# Mutational analysis of a minibinder against a Chryseobacterium MORN repeat protein

The starting design was a helical minibinder of 74 residues, set against strands and loops of a MORN repeat protein from Chryseobacterium. The target sequence may represent a single domain.

Target sequence: MKYFFLVFFLAITSCISDENLRLQSNSKYQGNYIGNFKGDLSGEIKFNVSDTGNMEGTIYYTTSNISESISGYVMISGKFDATTKAGLSFSGYLNDKSMNGKWTKGNLTGNYEFYKK

Starting design: SLRRLLRKAQRASESPEALREIRREVRRAARRVERRVAGNPVKARLIRRFREGIDSSTEKLDLVSSAQYLLQQQ

Modelled complex:
């Protein structure tokens, strides 16, 4: 009965997804970013921000020559938060100039600097 | 549903009382989403950090963005 569930699901979705639901754009921060972090660990970061504020990118640790993925979000105000599976975390505010702040990973800490390309 | 919360946030007045109610609803929704995505440690950590920081969100558009973010994560 796969087609029965599919037809029923599509009909409900069509009724629910009609008028008045507008997704909020966050294109102000959309684009590509590059930066570095220093302190107890050091490395480089590259990430993209989508037109809805989703952040995805790559961290490269220069202290150990490993990379990992980073994911996060940006709010309309520019407030952002991002983290990796290993627990490296960044927070602060994005803009179209240089961005500075502190990162943490457990008890380790340091500073970051990002630029919008 | 998160769709209904997003519409409610978009339509809310900017009065402190209305925004406090929306913020409470967003925080409650974030707890539900955090439990739903607990099998993804990156998503769960981001939702937890988001939930812990929502009390500093004072603008309507940040609350709208928050509801939309949660909808995208579930």
């Amino acid at each position: 009965m796969k087609y029965f569930f599919l037809v029923f699901f599509l009909a409900i979705t069509s009724c629910i997804s009609d008028e008045n639901l507008r997704l909020q754009s966050n294109s102000k921060y959309q684009g590509n970013y590059i930066g570095n972090f220093k302190g107890d660990l050091s490395g480089e970061i590259k990430f993209n921000v989508s037109d809805t504020g989703n952040m995805e990118g790559t961290i490269y640790y220069t202290t150990s020559n490993i990379s990992e993925s980073i994911s996060g979000y940006v709010m309309i105000s520019g407030k952002f938060d991002a983290t990796t599976k290993a627990g490296l975390s960044f927070s602060g505010y994005l803009n179209d100039k240089s961005m500075n702040g502190k990162w943490t990973k457990g008890n380790l800490t340091g500073n970051y600097e990002f630029y919008k390309k | 549903s998160l769709r209904r919360l997003l519409r409610k946030a978009q339509r809310a007045s900017e009065s402190p009382e209305a925004l406090r109610e929306i913020r409470r609803e967003v925080r409650r929704a974030a707890r539900r989403v955090e439990r739903r995505v607990a099998g993804n440690p990156v998503k769960a950590r981001l939702i937890r950090r988001f939930r812990e920081g929502i009390d500093s969100s004072t603008e309507k558009l940040d609350l709208v963005s928050s509801a939309q973010y949660l909808l995208q994560q579930q």

Binder helix 3 lay across the target strands carrying Tyr73, Asp81 and Thr83. Helix 4 met the target's Met75, Ile76, Ser77, Leu23 and Gln24, while helix 1 reached its loop at Leu21 and Arg22. All structures and binding effects were computed rather than measured. Each candidate was made from, and compared with, the best design so far, termed the reference.

## 1. Arg3Glu

Arg3, in binder helix 1, rested against target Leu21. The Arg3Glu change was predicted to be roughly neutral for binding, and the reference stood. Glutamate kept the contact, suggesting that it depended more on the side chain's carbon stem than on its charge.

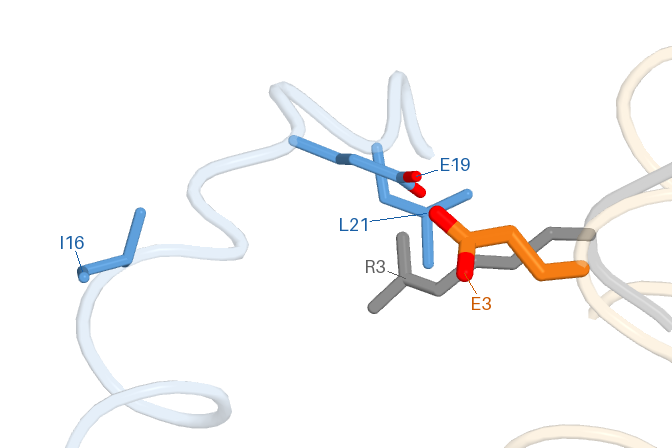
Arg3Glu beside target Ile16, Glu19 and Leu21, with the old side chain gray, the new one orange and target residues blue. Throughout, dashed lines are the polar contacts of just the one model drawn; the discussion ignores those that don't recur across predictions.

## 2. Arg49His/Gln68Asn

Binder Arg49 formed a salt bridge with target Asp81, while Gln68 lay against target Leu23 and Gln24 and hydrogen-bonded to the latter's backbone. Predicted affinity for the pair was severely compromised. Histidine only grazed Asp81, asparagine retained just Leu23, and helix 1 lost target Leu21. Both replacements probably lacked reach, although their effects could not be separated.

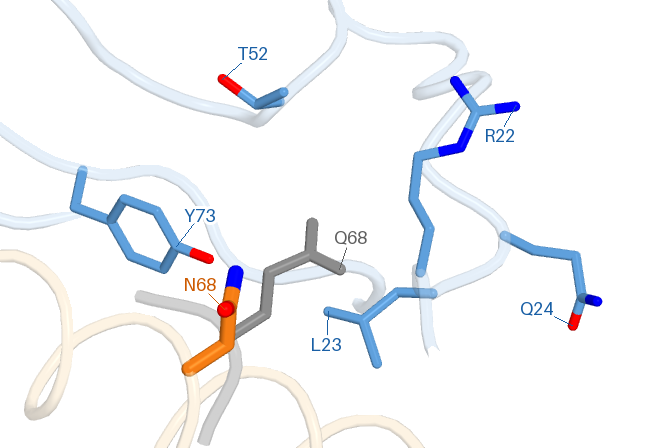
Gln68Asn with target Arg22, Leu23, Gln24 and Tyr73.

## 3. Arg49Thr

This candidate changed only binder Arg49, the salt-bridge partner of target Asp81. With threonine installed, the design was expected to be an inferior binder. The short, neutral side chain still touched Asp81, but apparently offered nothing to replace the charge pairing.

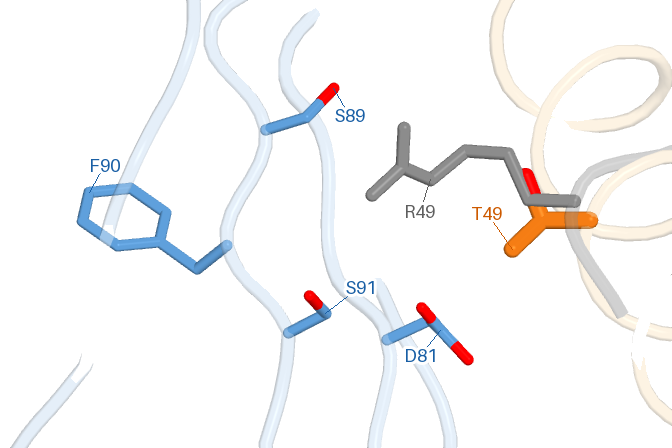
Arg49Thr with target Asp81, Ser89, Phe90 and Ser91.

## 4. Leu46Gln

Binder Leu46 sat on a patch spanning target Ser71 to Tyr73 and Asp81 to Thr83. Glutamine brought predicted affinity down. It hydrogen-bonded to Ser71 but left the rest of the patch, and neighbouring binder Arg45 lost Thr83. A polar bond seemed poor compensation for broad hydrophobic packing.

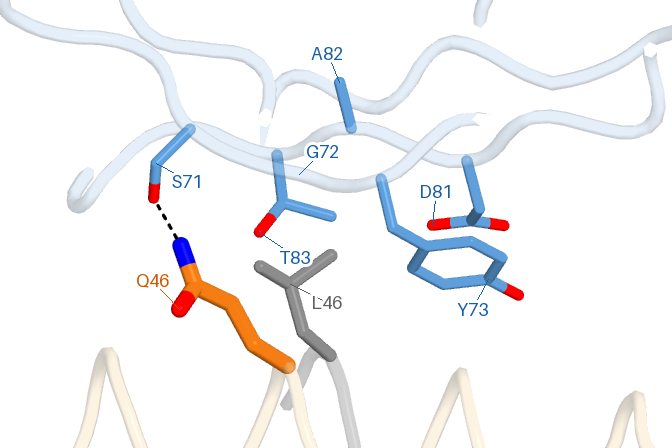
Leu46Gln with target Ser71, Tyr73, Asp81 and Thr83.

## 5. Val42Glu/Arg45Asn

Binder Val42 leaned on target Lys85, and Arg45 hydrogen-bonded to target Thr83 and the Thr84 backbone. After both mutations, modelled binding deteriorated sharply. Glutamate touched Lys85 without forming a salt bridge, and asparagine scarcely reached Thr83. The lost hydrogen bonds were a plausible cause, but neither mutation was isolated.

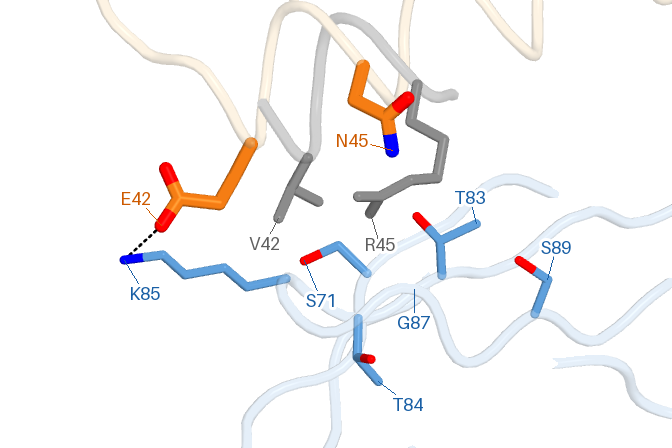
Val42Glu/Arg45Asn with target Thr83, Thr84 and Lys85.

## 6. Asp62Val

Asp62, in binder helix 4, touched target Met75 and hydrogen-bonded to both the side chain and backbone of target Ser77. The change to valine was predicted to hurt binding greatly. Valine made little contact with either residue and cannot accept hydrogen bonds through its side chain, so a polar anchor had probably been removed.

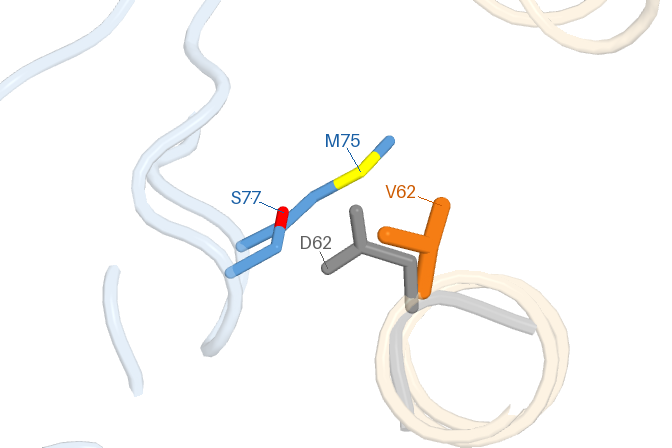
Asp62Val with target Met75 and Ser77, the old binder laid onto the new pose.

## 7. Gln68Met/Tyr69Glu

Binder Gln68 engaged target Leu23 and Gln24, and Tyr69 lay against target Tyr73. Computed affinity was heavily compromised. The complex could not be placed reliably, so no new contacts could be read. Losing a hydrogen-bonding amide and an aromatic ring together may have loosened helix 4.

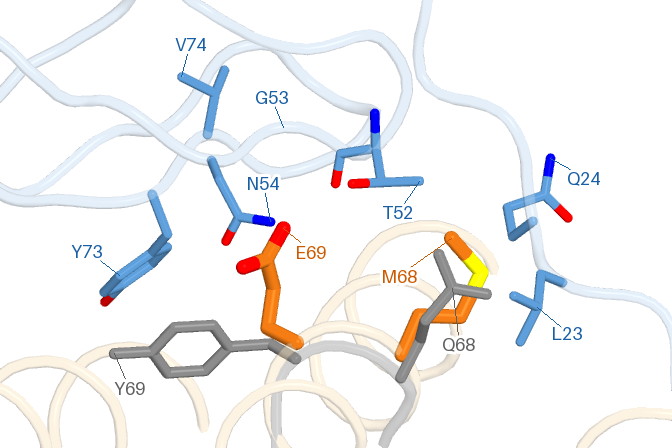
Gln68Met/Tyr69Glu laid onto the earlier design's pose, with target Leu23, Gln24 and Tyr73.

## 8. Leu61Met

Leu61, in binder helix 4, contacted Ile76 in a target loop. With methionine installed, the design was predicted to be a superior binder, and it became the reference. The contact partner was unchanged, leaving the gain unexplained, although a flexible hydrophobic chain might fit the isoleucine more closely.

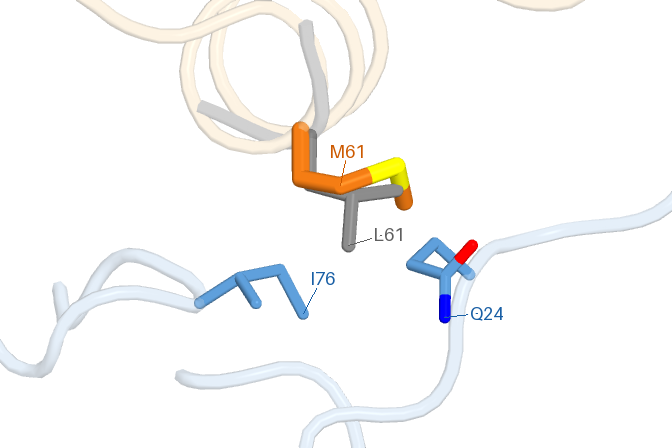
Leu61Met with target Gln24 and Ile76.

## 9. Arg49Pro

Binder Arg49 still paired with target Asp81 in the new reference. Proline lowered predicted affinity. It touched Asp81 without a salt bridge, and binder Asp62 lost its bond to the target Ser77 side chain. Like threonine, proline was short and uncharged, and it may also have strained helix 3.

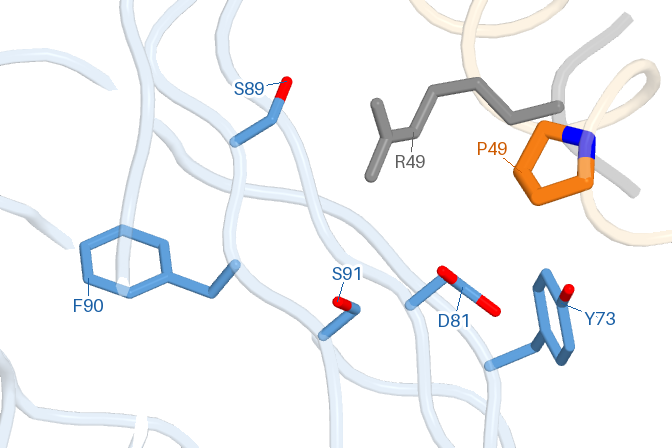
Arg49Pro with target Tyr73, Asp81, Ser89 and Ser91.

## 10. Val42Ile/Met61Glu

Binder Val42 and Met61 rested on target Lys85 and Ile76, respectively. Modelled binding deteriorated after the double mutation. Isoleucine added contact with target Thr84, and glutamate stayed on Ile76. A charge against that hydrophobic residue was a plausible cost, though the isoleucine could also have contributed.

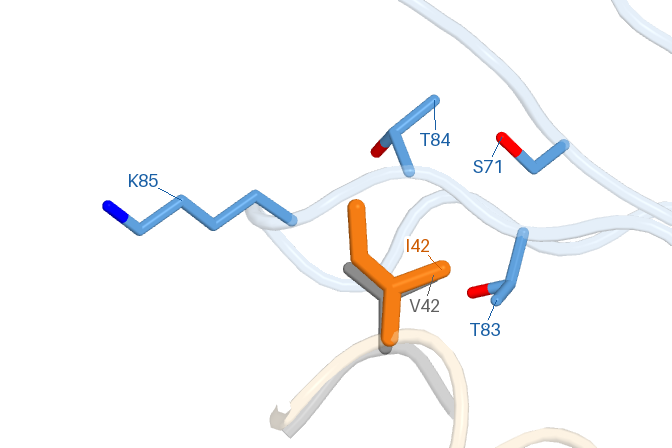
Val42Ile with target Thr83, Thr84 and Lys85.

## 11. Val42Asp/Gly53Tyr

Binder Val42 contacted target Lys85, whereas Gly53 only skirted target Lys79. The combined change was predicted to hurt binding substantially. Aspartate largely withdrew from Lys85. Tyrosine reached Lys79 and hydrogen-bonded to target Asp81, but binder Leu46 lost Asp81 and target Gly72. Either mutation may have shifted helix 3 at the expense of its existing packing.

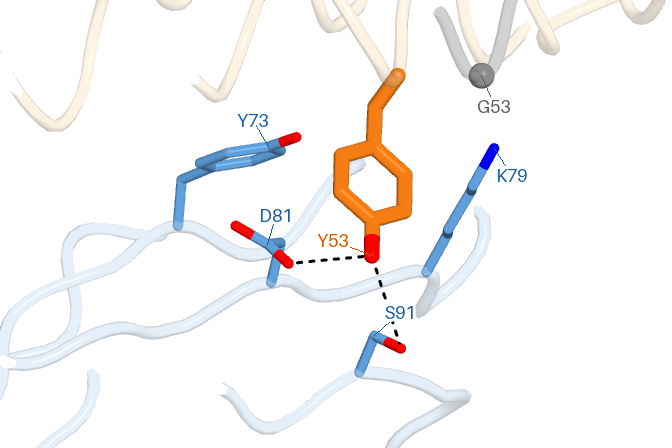
Gly53Tyr with target Tyr73, Lys79, Asp81 and Ser91.

## 12. Asp62Gln

Binder Asp62 lay beside target Met75 and hydrogen-bonded to Ser77. Predicted affinity with glutamine was compromised. The Ser77 bonds disappeared, and binder Phe50 and Ser65 both lost Met75. Taken with the valine result, this suggested that the site needed aspartate's short carboxylate, and that polarity alone was insufficient.

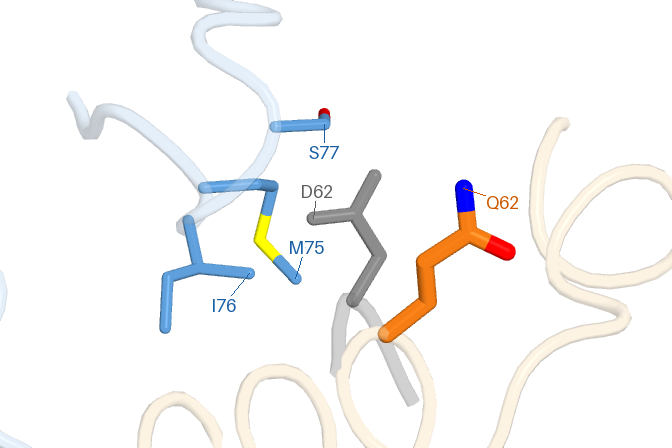
Asp62Gln with target Met75, Ile76 and Ser77.

## 13. Gln68Glu

Binder Gln68 contacted target Leu23 and hydrogen-bonded to the Gln24 backbone. With glutamate installed, the design was expected to bind less well. It formed a salt bridge with target Arg22 instead, while binder Arg3 and Gln10 lost their hold on the same loop. The new charge pair apparently did not repay the contacts it displaced.

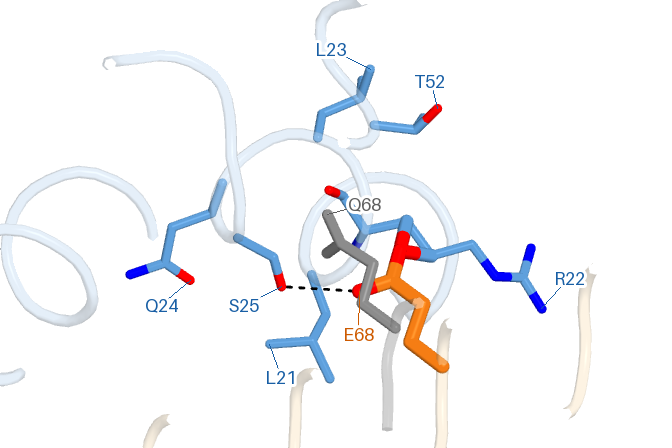
Gln68Glu with target Leu21, Arg22, Leu23 and Gln24.

## 14. Arg45Val

Binder Arg45 hydrogen-bonded to target Thr83 and the Thr84 backbone. Valine sent predicted affinity steeply down. It kept only nonpolar contact with Thr83, and binder Leu46 and Asp62 also lost contacts. New hydrogen bonds elsewhere did not compensate, implying that the arginine helped seat the whole interface.

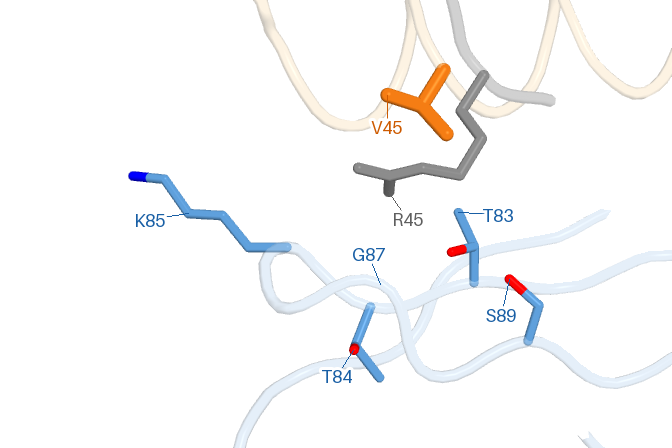
Arg45Val with target Thr83, Thr84 and Lys85.

## 15. Gly53Ser

Gly53, in binder helix 3, made only glancing contact with target Lys79. Modelled binding deteriorated with serine in its place. Both the new residue's backbone and binder Ser56 gained hydrogen bonds to Lys79, so the contacts did not account for the decline.

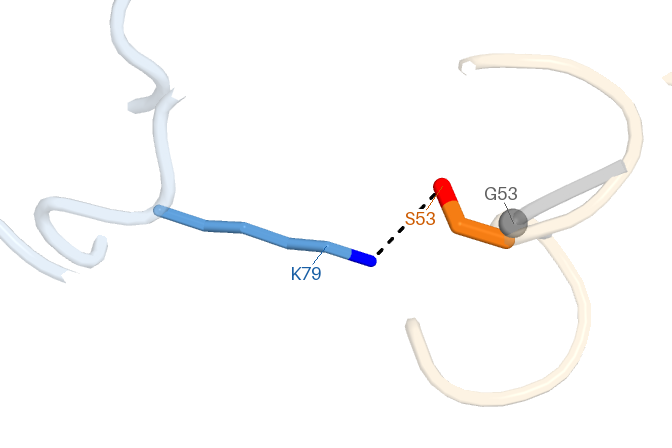
Gly53Ser with target Lys79.

## 16. Arg45Gln

This candidate again replaced binder Arg45, which spanned target Thr83 and Thr84. The change to glutamine was predicted to hurt binding severely. The Thr83 hydrogen bond survived, but the bond to the Thr84 backbone did not, and binder Leu46, Met61 and Asp62 lost contacts. Every replacement here had missed that backbone, pointing to a need for arginine's length and guanidinium group.

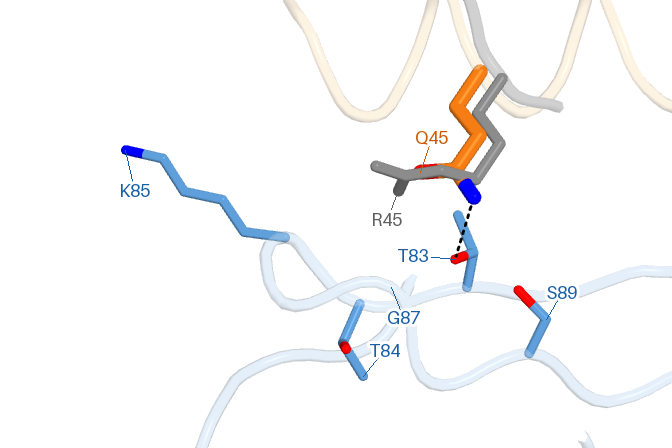
Arg45Gln with target Thr83, Thr84 and Lys85.

## 17. Glu17Asp/Ser66Leu

Glu17, in binder helix 2, had no stable target contact, and Ser66, in helix 4, just brushed target Met75. Predicted affinity was greatly improved, and this candidate became the reference. Neither new residue added direct contact. However, binder Phe50 gained target Phe80 and Asp81, and the backbone of binder Ser65 hydrogen-bonded to target Tyr73. The effect was probably indirect, perhaps through better seating of the helices, and could not be assigned to either mutation alone.

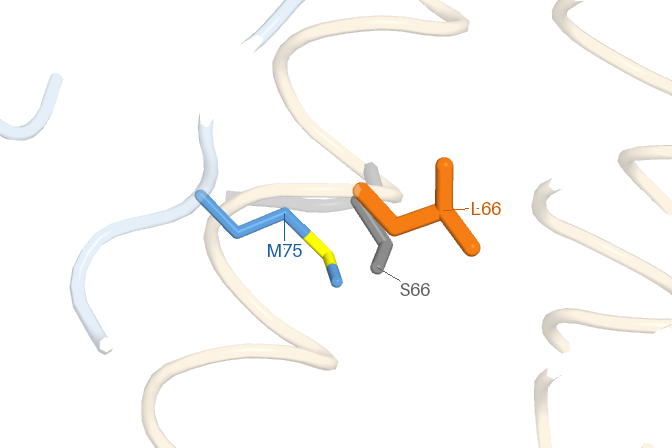
Ser66Leu with target Met75.

## 18. Leu6Glu/Arg49Tyr

Binder Leu6 touched target Leu21, while Arg49 contacted target Ser89 and paired with Asp81. With both mutations installed, the design was expected to be a roughly equivalent binder, and the reference was retained. Helix 1 lost its hold on the Leu21 loop, but tyrosine spread across target Lys79, Asp81 and Ser91. A large ring may have substituted for the salt bridge where smaller residues had not, although opposing effects of the two mutations could not be excluded.

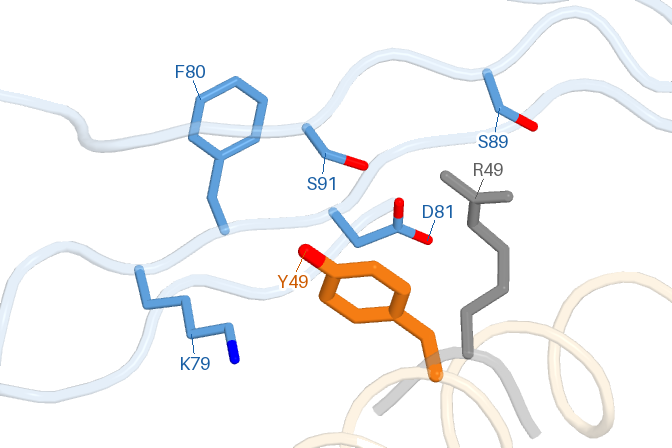
Arg49Tyr with target Lys79, Asp81, Ser89 and Ser91.

## The final design and the target's preferences

The best design carried Glu17Asp/Leu61Met/Ser66Leu. It was predicted to bind far better than the starting design, and its interface was modelled with confidence.

Final design: SLRRLLRKAQRASESPDALREIRREVRRAARRVERRVAGNPVKARLIRRFREGIDSSTEKMDLVSLAQYLLQQQ

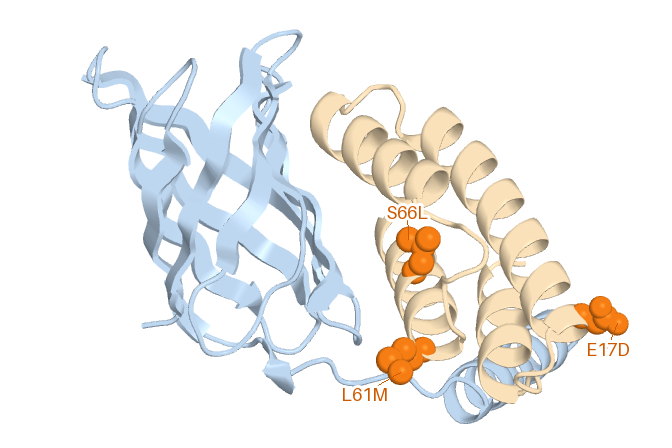
The final complex, with the target pale blue, the binder pale orange and side chains that differ from the start as orange spheres.

The predictions favored an interface carried by binder helices 3 and 4. On helix 3, they favored arginine at position 45 for target Thr83 and the Thr84 backbone, hydrophobic leucine at 46, and glycine over serine at 53. Position 49 suited a large side chain over target Asp81, either arginine or possibly tyrosine. On helix 4, they favored methionine at 61 against target Ile76, aspartate at 62 for Ser77, and glutamine at 68 for the Gln24 backbone. Binder Asp17 and Leu66 were supported only as a pair, and Phe50, which covered target Tyr73 and Met75, was never varied.

Helix 1 appeared more tolerant. The changes to avoid, according to the predictions, were small residues at binder positions 45 and 49, replacement of Asp62, and new polar contacts gained at the cost of established packing or backbone hydrogen bonds.